Scientist: How does a nanobody grip a helical surface made largely of leucine, valine and alanine, with a few long polar side chains among them? Such greasy groups offer little to hydrogen-bond with. The target is an acyl-CoA dehydrogenase from a Myxococcales bacterium, possibly just one domain of it.

Target: MIGRDTVTQKLAQVLGREAALELVARTMGEAGLETLNTPDDQLRFANALIPLGGLYEAVGRALKIQAILNGGSDDANASRA

Starting nanobody: EVQLVESGGGLVQPGGSLRLSCAASGRTSSIAIMAWFRQAPGQEREFVAGILVAFDYSLYADSVRGRFTNSRDNSKNTLYLQMNSLRAEDTAVYYCAAARPPTSPKAEGPEDYNYWGQGTLVTVSS

The two are predicted to dock like this:
């Protein structure tokens, strides 16, 4: 299962643990996510990072590629119910 | 305790190609980003290209996008920069750099990088 801990761990390898924890919590809140358990959740998370620009955009695009490769959908309703 | 050694610089004509290598050794497991910077005479070091190691994802400065390509050797901590369609303005000393977390959100500033190689000179001239 792809999960919040795995996403946080990958982000921490770039941003450091404290910044990664804050970013994940903030971004999940802004995207309306309760979990990051599915590729679609990760796509919604990634799409929320991309507009922030800079390194956040780069990380978001990297995560988006990974989520799509794992079966996520990059259409208008990425968070399908 | 990370050492970076560049190689592959030289003299090339406009439109030509060069491939730079950067071999990393020591405690490389903590590296978040490996990057190439360049410095022309009288200028500050300029970000060229980088790779987010945990994501295997490359970043490029606008001036080199489409012409330069990062890659890494899976068996070694060696970063390559393939430089195609070279121009006179690409003439510079090219430096390999590495950063540990935490990194700046921009990642393009030389002040965010902890380890630097010695540099390799690339001259693009007729």
């Amino acid at each position: 299962m792809i999960g919040r801990d795995t996403v946080t761990q990958k982000l921490a390898q770039v941003l450091g643990r404290e910044a990664a924890l804050e970013l994940v919590a903030r971004t999940m809140g802004e995207a309306g996510l309760e979990t990051l358990n599915t590729p679609d959740d990760q796509l919604r998370f990634a799409n929320a990072l991309i507009p922030l620009g800079g390194l956040y955009e780069a990380v978001g695009r990297a995560l988006k590629i990974q989520a799509i490769l794992n079966g996520g959908s990059d259409d208008a309703n990425a968070s399908r119910a | 305790e990370v050492q970076l050694v560049e190689s592959g610089g030289g003299l090339v004509q406009p439109g030509g190609s060069l491939r730079l290598s950067c071999a990393a050794s020591g405690r490389t497991s903590s590296i978040a980003i490996m990057a190439w910077f360049r410095q022309a005479p009288g200028q500050e070091r300029e970000f060229v290209a980088g790779i987010l190691v945990a994501f295997d994802y490359s970043l490029y400065a606008d001036s080199v996008r489409g012409r330069f390509t990062n890659s890494r050797d899976n068996s070694k901590n060696t970063l390559y920069l393939q430089m195609n369609s070279l121009r006179a303005e690409d003439t510079a000393v090219y430096y390999c750099a590495a950063a540990r977390p935490p990194t700046s959100p921009k990642a393009e500033g030389p002040e965010d990088y902890n380890y630097w190689g010695q540099g390799t000179l690339v001259t693009v001239s007729s």

Colleague: Every structure and binding effect here is predicted by computation, not measured. Numbering runs sequentially along each chain, with no antibody scheme. The nanobody's CDR2 loop lies against the target's Lys10 to Val14 and Leu55 to Ile65 stretches, while CDR3 reaches the target's Gln13, Val14, Leu55 and Tyr56. Mutations are always in the nanobody, and each trial is compared with the reference, the best design so far.

Scientist: What does F55Y/L59H do in CDR2?

Colleague: Phe55 nestles among the target's Lys10, Val14, Val59, Ala62 and Leu63, and Leu59 touches the target's Ala58. The pair is predicted to be very harmful. No reliable complex emerges. A hydroxyl may be costly in that greasy pocket, but the histidine could also be responsible.

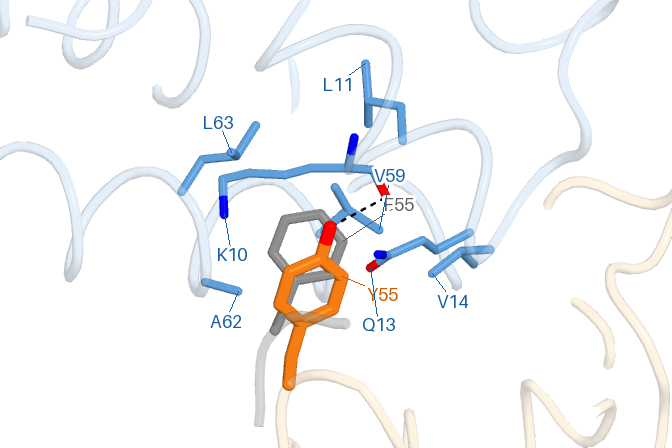
F55Y near the target's Lys10, Val14, Val59, Ala62 and Leu63, with the old side chain gray, the new one orange and target residues blue. Each close-up shows one of several predicted models, with close polar atoms joined by dashes; the text goes by what most predictions agree on, which may be fewer bonds.

Scientist: And F55W/P105K?

Colleague: Alongside Phe55, this changes CDR3's Pro105, which rests on the target's Tyr56 and shares a backbone hydrogen bond with its Leu55. The variant is expected to reduce affinity sharply, and its placement is uncertain. Tryptophan may be too bulky, though I cannot separate it from the lysine.

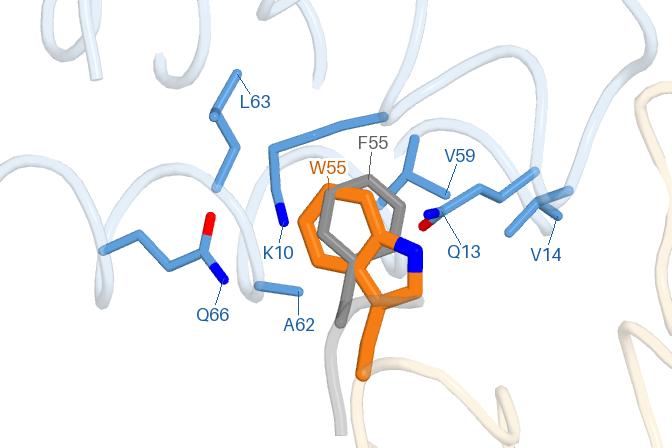
F55W among the target's Lys10, Val14, Val59, Ala62 and Leu63.

Scientist: What about Y57T/P101D?

Colleague: Tyr57 in CDR2 covers the target's Ala58, Arg61, Ala62 and Ile65, while Pro101 in CDR3 meets its Gln13. This design is predicted to bind far more weakly, with no dependable pose. Threonine probably cannot span that helical face, and aspartate gives up proline's rigidity.

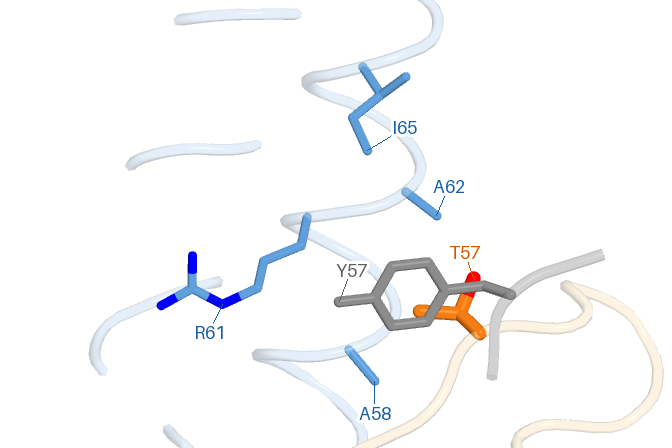
Y57T opposite the target's Ala58, Arg61, Ala62 and Ile65.

Scientist: How does T103I/K106M fare in CDR3?

Colleague: Thr103 hydrogen-bonds to the backbone of the target's Val14 through both backbone and side chain. Lys106 only grazes the target's Leu55. The swap is predicted to be harmless, with no real gain, so the reference stands. Ile103 loses both bonds but leans on the target's Leu55, and Met106 brushes its Gly54. Nonpolar contact may offset the lost bonds.

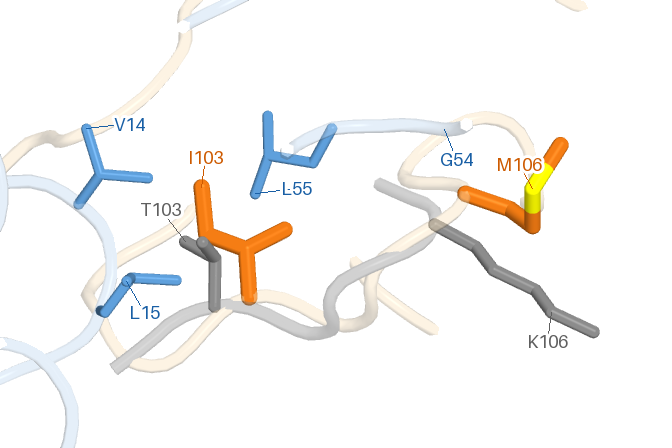
T103I/K106M beside the target's Val14, Leu15, Gly54 and Leu55.

Scientist: Where does A32I/Y57D lead?

Colleague: Ala32 in CDR1 just reaches the target's Gln13 and Val14, and Tyr57 lies along the target helix around Ala62. A large loss of affinity is expected, and no trustworthy pose remains. Aspartate could in principle pair with the target's Arg61, but it probably cannot replace the ring's surface. The isoleucine may contribute too.

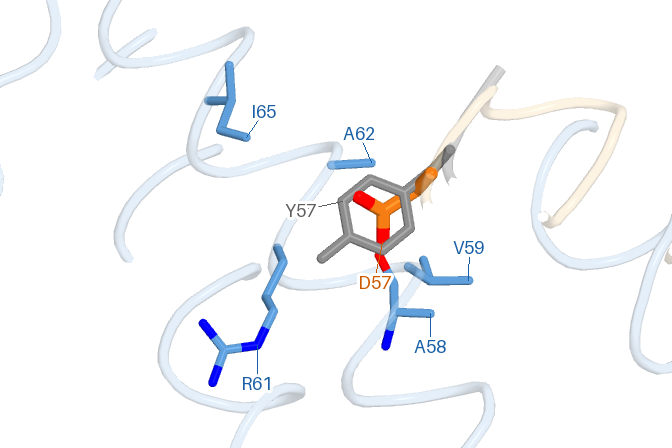
Y57D facing the target's Ala58, Arg61, Ala62 and Ile65.

Scientist: What happens with A32N/P102R?

Colleague: Both old residues are peripheral, with Pro102 skimming the target's Val14, Leu15 and Gly16. Predicted affinity hardly moves, and the reference stays. Asn32 hydrogen-bonds to the backbone of the target's Gln13, and Arg102 forms a backbone bond with its Val14. Meanwhile Thr103 loses both bonds to that valine, so the gains seem to be only a trade.

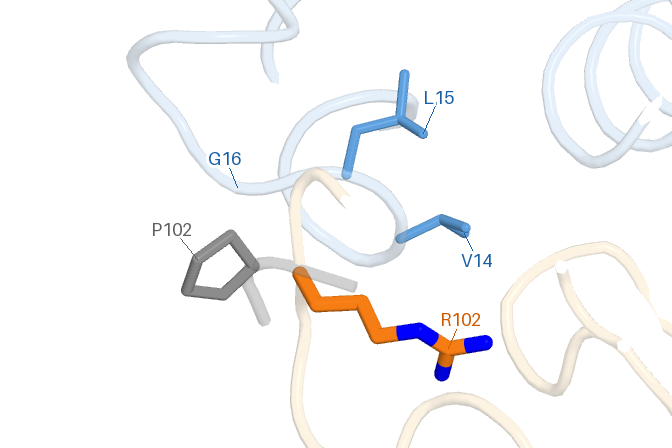
P102R near the target's Val14, Leu15 and Gly16.

Scientist: And L52T/L59Y in CDR2?

Colleague: Leu52 sits against the target's Leu55, Ala58 and Val59, and Leu59 shares that alanine. Together the mutations are predicted to be severely harmful, leaving no convincing complex. Small, polar threonine may underfill the nonpolar patch, or tyrosine may crowd it.

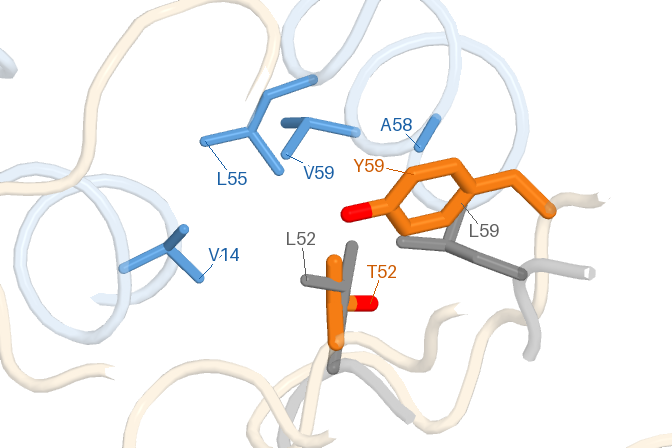
L52T/L59Y by the target's Val14, Leu55, Ala58 and Val59.

Scientist: What of K106V/A107Q?

Colleague: Lys106 and Ala107 each make only glancing contact with the target's Leu55. The pair is expected to leave affinity about the same and is not kept. Val106 has no consistent partner and Gln107 still just brushes that leucine, so neither appears to add useful surface.

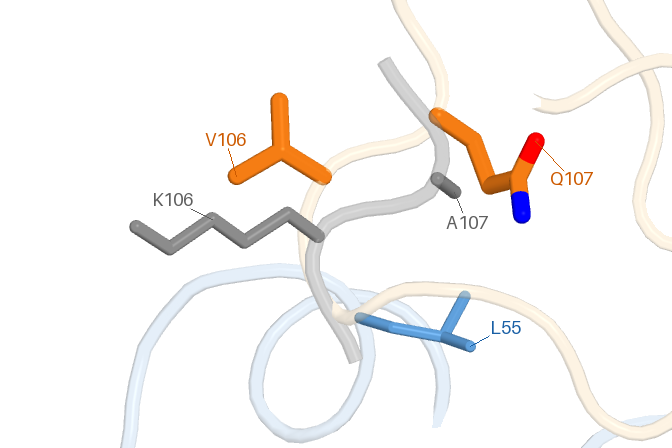
K106V/A107Q near the target's Leu55.

Scientist: How about T103V/P105D?

Colleague: Thr103 has its two bonds to the target's Val14, and Pro105 contacts the target's Leu55 and Tyr56. This variant is predicted to bind more tightly and becomes the reference. Val103 retains the backbone bond while packing against the target's Leu55, and Asp105 preserves proline's contacts. Phe55, Pro101 and Pro102 pick up the target's Leu11, Val14 and Leu15, respectively, though Leu52 leaves its Leu55. Valine, shaped like threonine, may add nonpolar contact without costing the backbone bond as isoleucine seems to, but aspartate could share the credit.

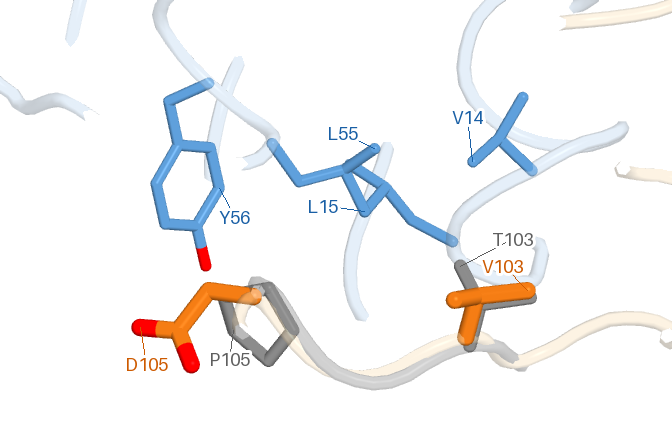
T103V/P105D with the target's Val14, Leu15, Leu55 and Tyr56.

Scientist: What does R100L/K106S bring?

Colleague: Neither CDR3 residue has a lasting contact in the reference. The pair is expected to enhance affinity and is carried forward. Leu100 stays off the target, and Ser106 merely grazes the target's Leu55, so contacts do not explain the gain. Removing two positive charges might matter.

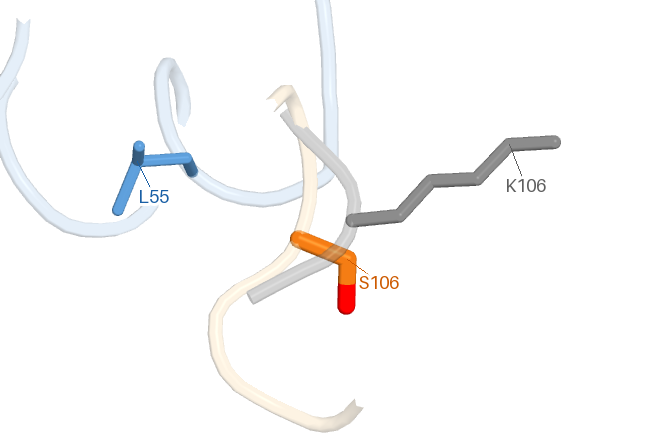
K106S near the target's Leu55.

Scientist: And A54V/Y57K?

Colleague: Ala54 in CDR2 touches the target's Gln13, and Tyr57 spans its Ala58, Arg61, Ala62 and Ile65. The result is predicted to bind much more weakly. Val54 adds the target's Lys10, but Lys57 keeps only the two alanines, and Leu52 shifts off the target's Val59. Lost ring coverage and a positive charge near the target's Arg61 are plausible causes.

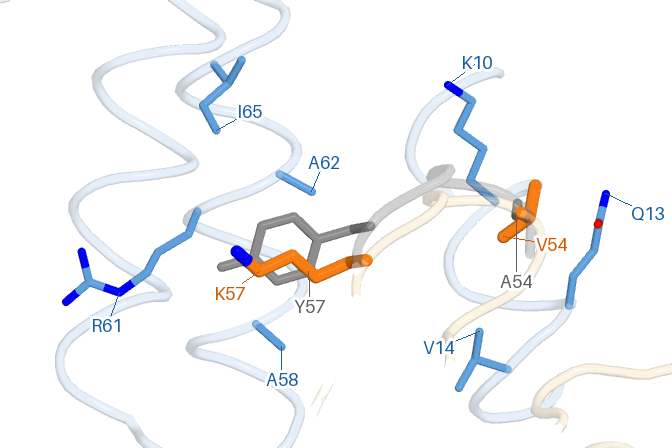
A54V/Y57K with the target's Lys10, Gln13, Ala58, Arg61, Ala62 and Ile65.

Scientist: What about Y57I/P102Q?

Colleague: Tyr57 has those same four partners, and Pro102 now rests on the target's Leu15. These mutations are expected to reduce affinity greatly. Gln102 keeps that contact and adds a backbone bond to the target's Val14. Ile57, however, misses the target's Arg61 and Ile65, and Leu52 loses its hold on the target's Ala58 and Val59. Being hydrophobic seems insufficient at position 57 without the ring's reach.

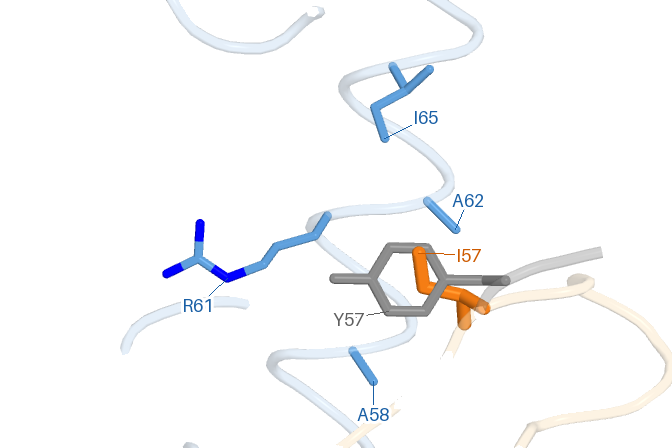
Y57I against the target's Ala58, Arg61, Ala62 and Ile65.

Scientist: How does A107Y/G109P do?

Colleague: Neither Ala107 nor Gly109 in CDR3 touches the target consistently. The change is predicted to be helpful, giving a new reference. Tyr107 settles onto the target's Leu55 and Ala58, plausibly covering nonpolar surface that alanine and glutamine do not. Pro109 stays clear of the target, but may help by stiffening the loop.

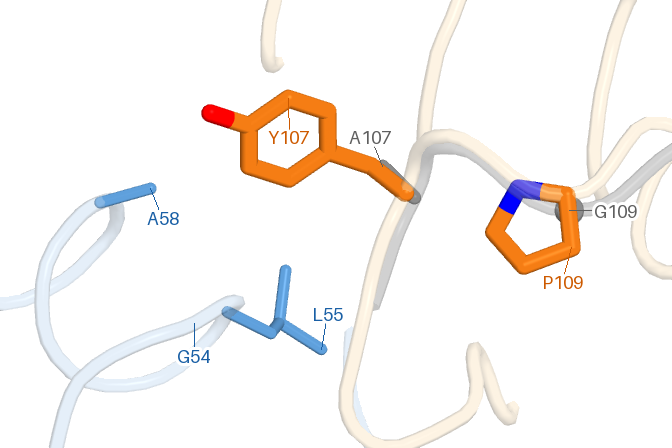
A107Y/G109P near the target's Gly54, Leu55 and Ala58.

Scientist: And L52H/Y57I/D105P?

Colleague: Leu52 now contacts the target's Val14, Ala58 and Val59, and Tyr57 its Arg61, Ala62 and Ile65. Asp105 makes the backbone bond with the target's Leu55. Far weaker binding is predicted, without a credible pose. Proline makes that same bond in the starting design, so I suspect the lost tyrosine and the polar histidine among greasy neighbors.

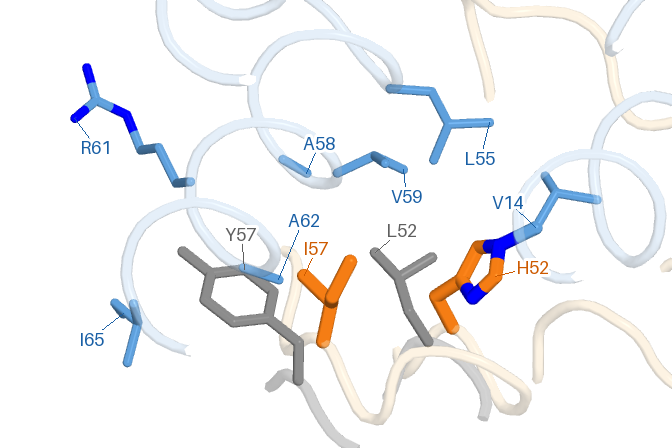
L52H/Y57I by the target's Val14, Ala58, Val59, Arg61, Ala62 and Ile65.

Scientist: What comes of L52T/F55Y/P102L?

Colleague: Leu52 has those same partners, and Pro102 touches the target's Leu15. Phe55 fills its pocket, now including the target's Leu11, and its backbone hydrogen-bonds to the target's Gln66. The trio is predicted to be highly harmful, with no settled placement. Two hydroxyls in the nonpolar center may be costly, though neither is tested alone.

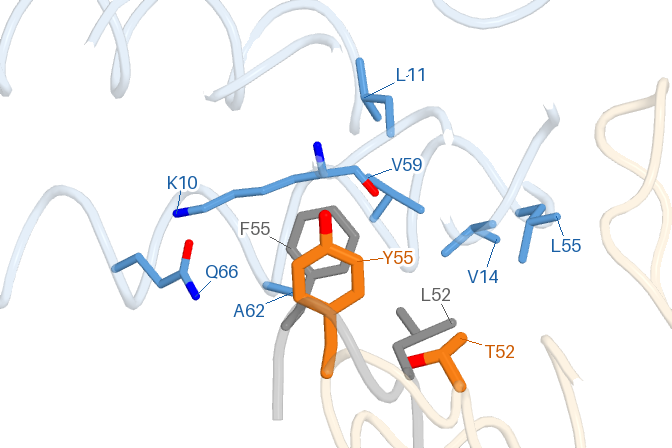
L52T/F55Y among the target's Lys10, Leu11, Val14, Leu55, Val59 and Ala62.

Scientist: And F55K/P101Q?

Colleague: Phe55 occupies that pocket between the two target helices, and Pro101 lies against the target's Gln13 and Val14. Affinity is expected to fall steeply, and the complex cannot be modelled reliably. Burying lysine's charge near the target's Lys10 is probably unfavorable, and losing proline may loosen CDR3.

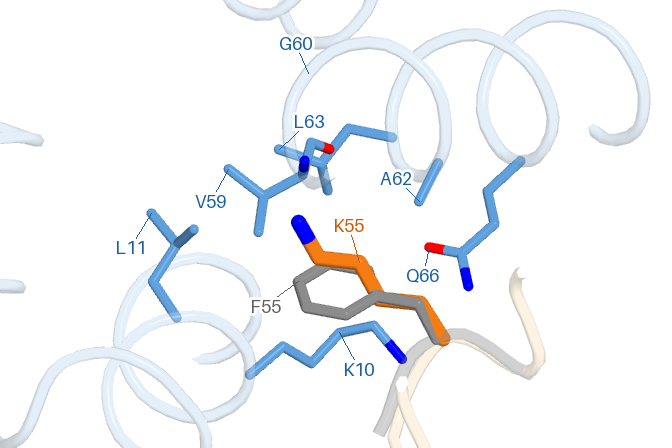
F55K laid onto the reference's pose, with the target's Lys10, Leu11, Val59, Ala62, Leu63 and Gln66.

Scientist: What about A54V/A99I/E108D?

Colleague: Ala54 touches the target's Gln13 and hydrogen-bonds through its backbone to the target's Lys10. Ala99 and Glu108 in CDR3 have no regular partners. This design is predicted to bind more tightly and becomes the reference. Val54 packs against both of those target residues, though the hydrogen bond is no longer seen, while Ile99 and Asp108 remain off the target. Asp105 regains the target's Tyr56, and Phe55 loses its Leu11. Valine's extra surface may help, and its presence here suggests that lysine causes the predicted loss in A54V/Y57K.

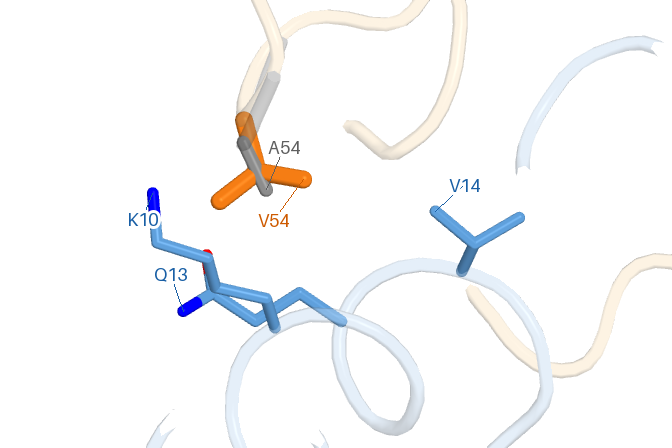
A54V beside the target's Lys10, Gln13 and Val14.

Scientist: Which design is best overall?

Colleague: That one, which combines T103V/P105D, R100L/K106S, A107Y/G109P and A54V/A99I/E108D. It is predicted to bind far more tightly than the start, with a confidently modelled interface.

Final nanobody: EVQLVESGGGLVQPGGSLRLSCAASGRTSSIAIMAWFRQAPGQEREFVAGILVVFDYSLYADSVRGRFTNSRDNSKNTLYLQMNSLRAEDTAVYYCAAILPPVSDSYDPPEDYNYWGQGTLVTVSS

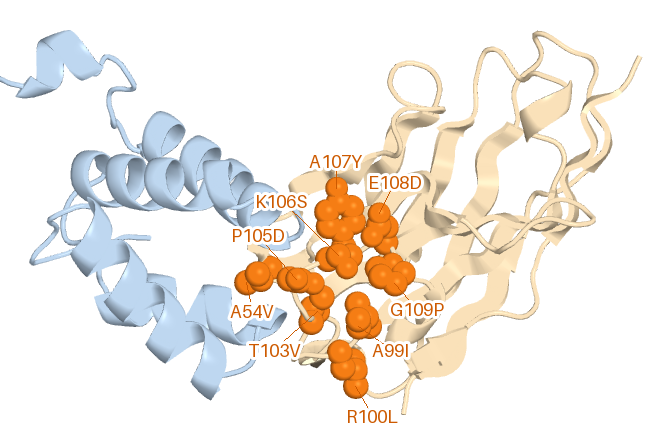
The final complex, with the target pale blue, the nanobody pale orange and side chains that differ from the start as orange spheres.

Scientist: So what does this target want from a binder?

Colleague: The predictions favor a nonpolar CDR2 core. Leu52 covers the target's Val14, Ala58 and Val59, Phe55 fits among its Lys10, Val59, Ala62 and Leu63, and Tyr57 reaches across its Arg61, Ala62 and Ile65. Val54 adds a small hydrophobic contact at the edge.

In CDR3, they favor Pro101 and Pro102 against the target's Gln13 to Leu15, and backbone bonds from positions 103 and 105 to the target's Val14 and Leu55. Compact valine at 103 and an aromatic ring at 107 suit the surface around that leucine, while 105 accepts proline or aspartate.

They argue against polar replacements at 52, added polarity or bulk at 55, and giving up the ring at 57. Every variant altering those positions is predicted to bind far more weakly, although each carries other mutations, so the pattern is firmer than any single attribution.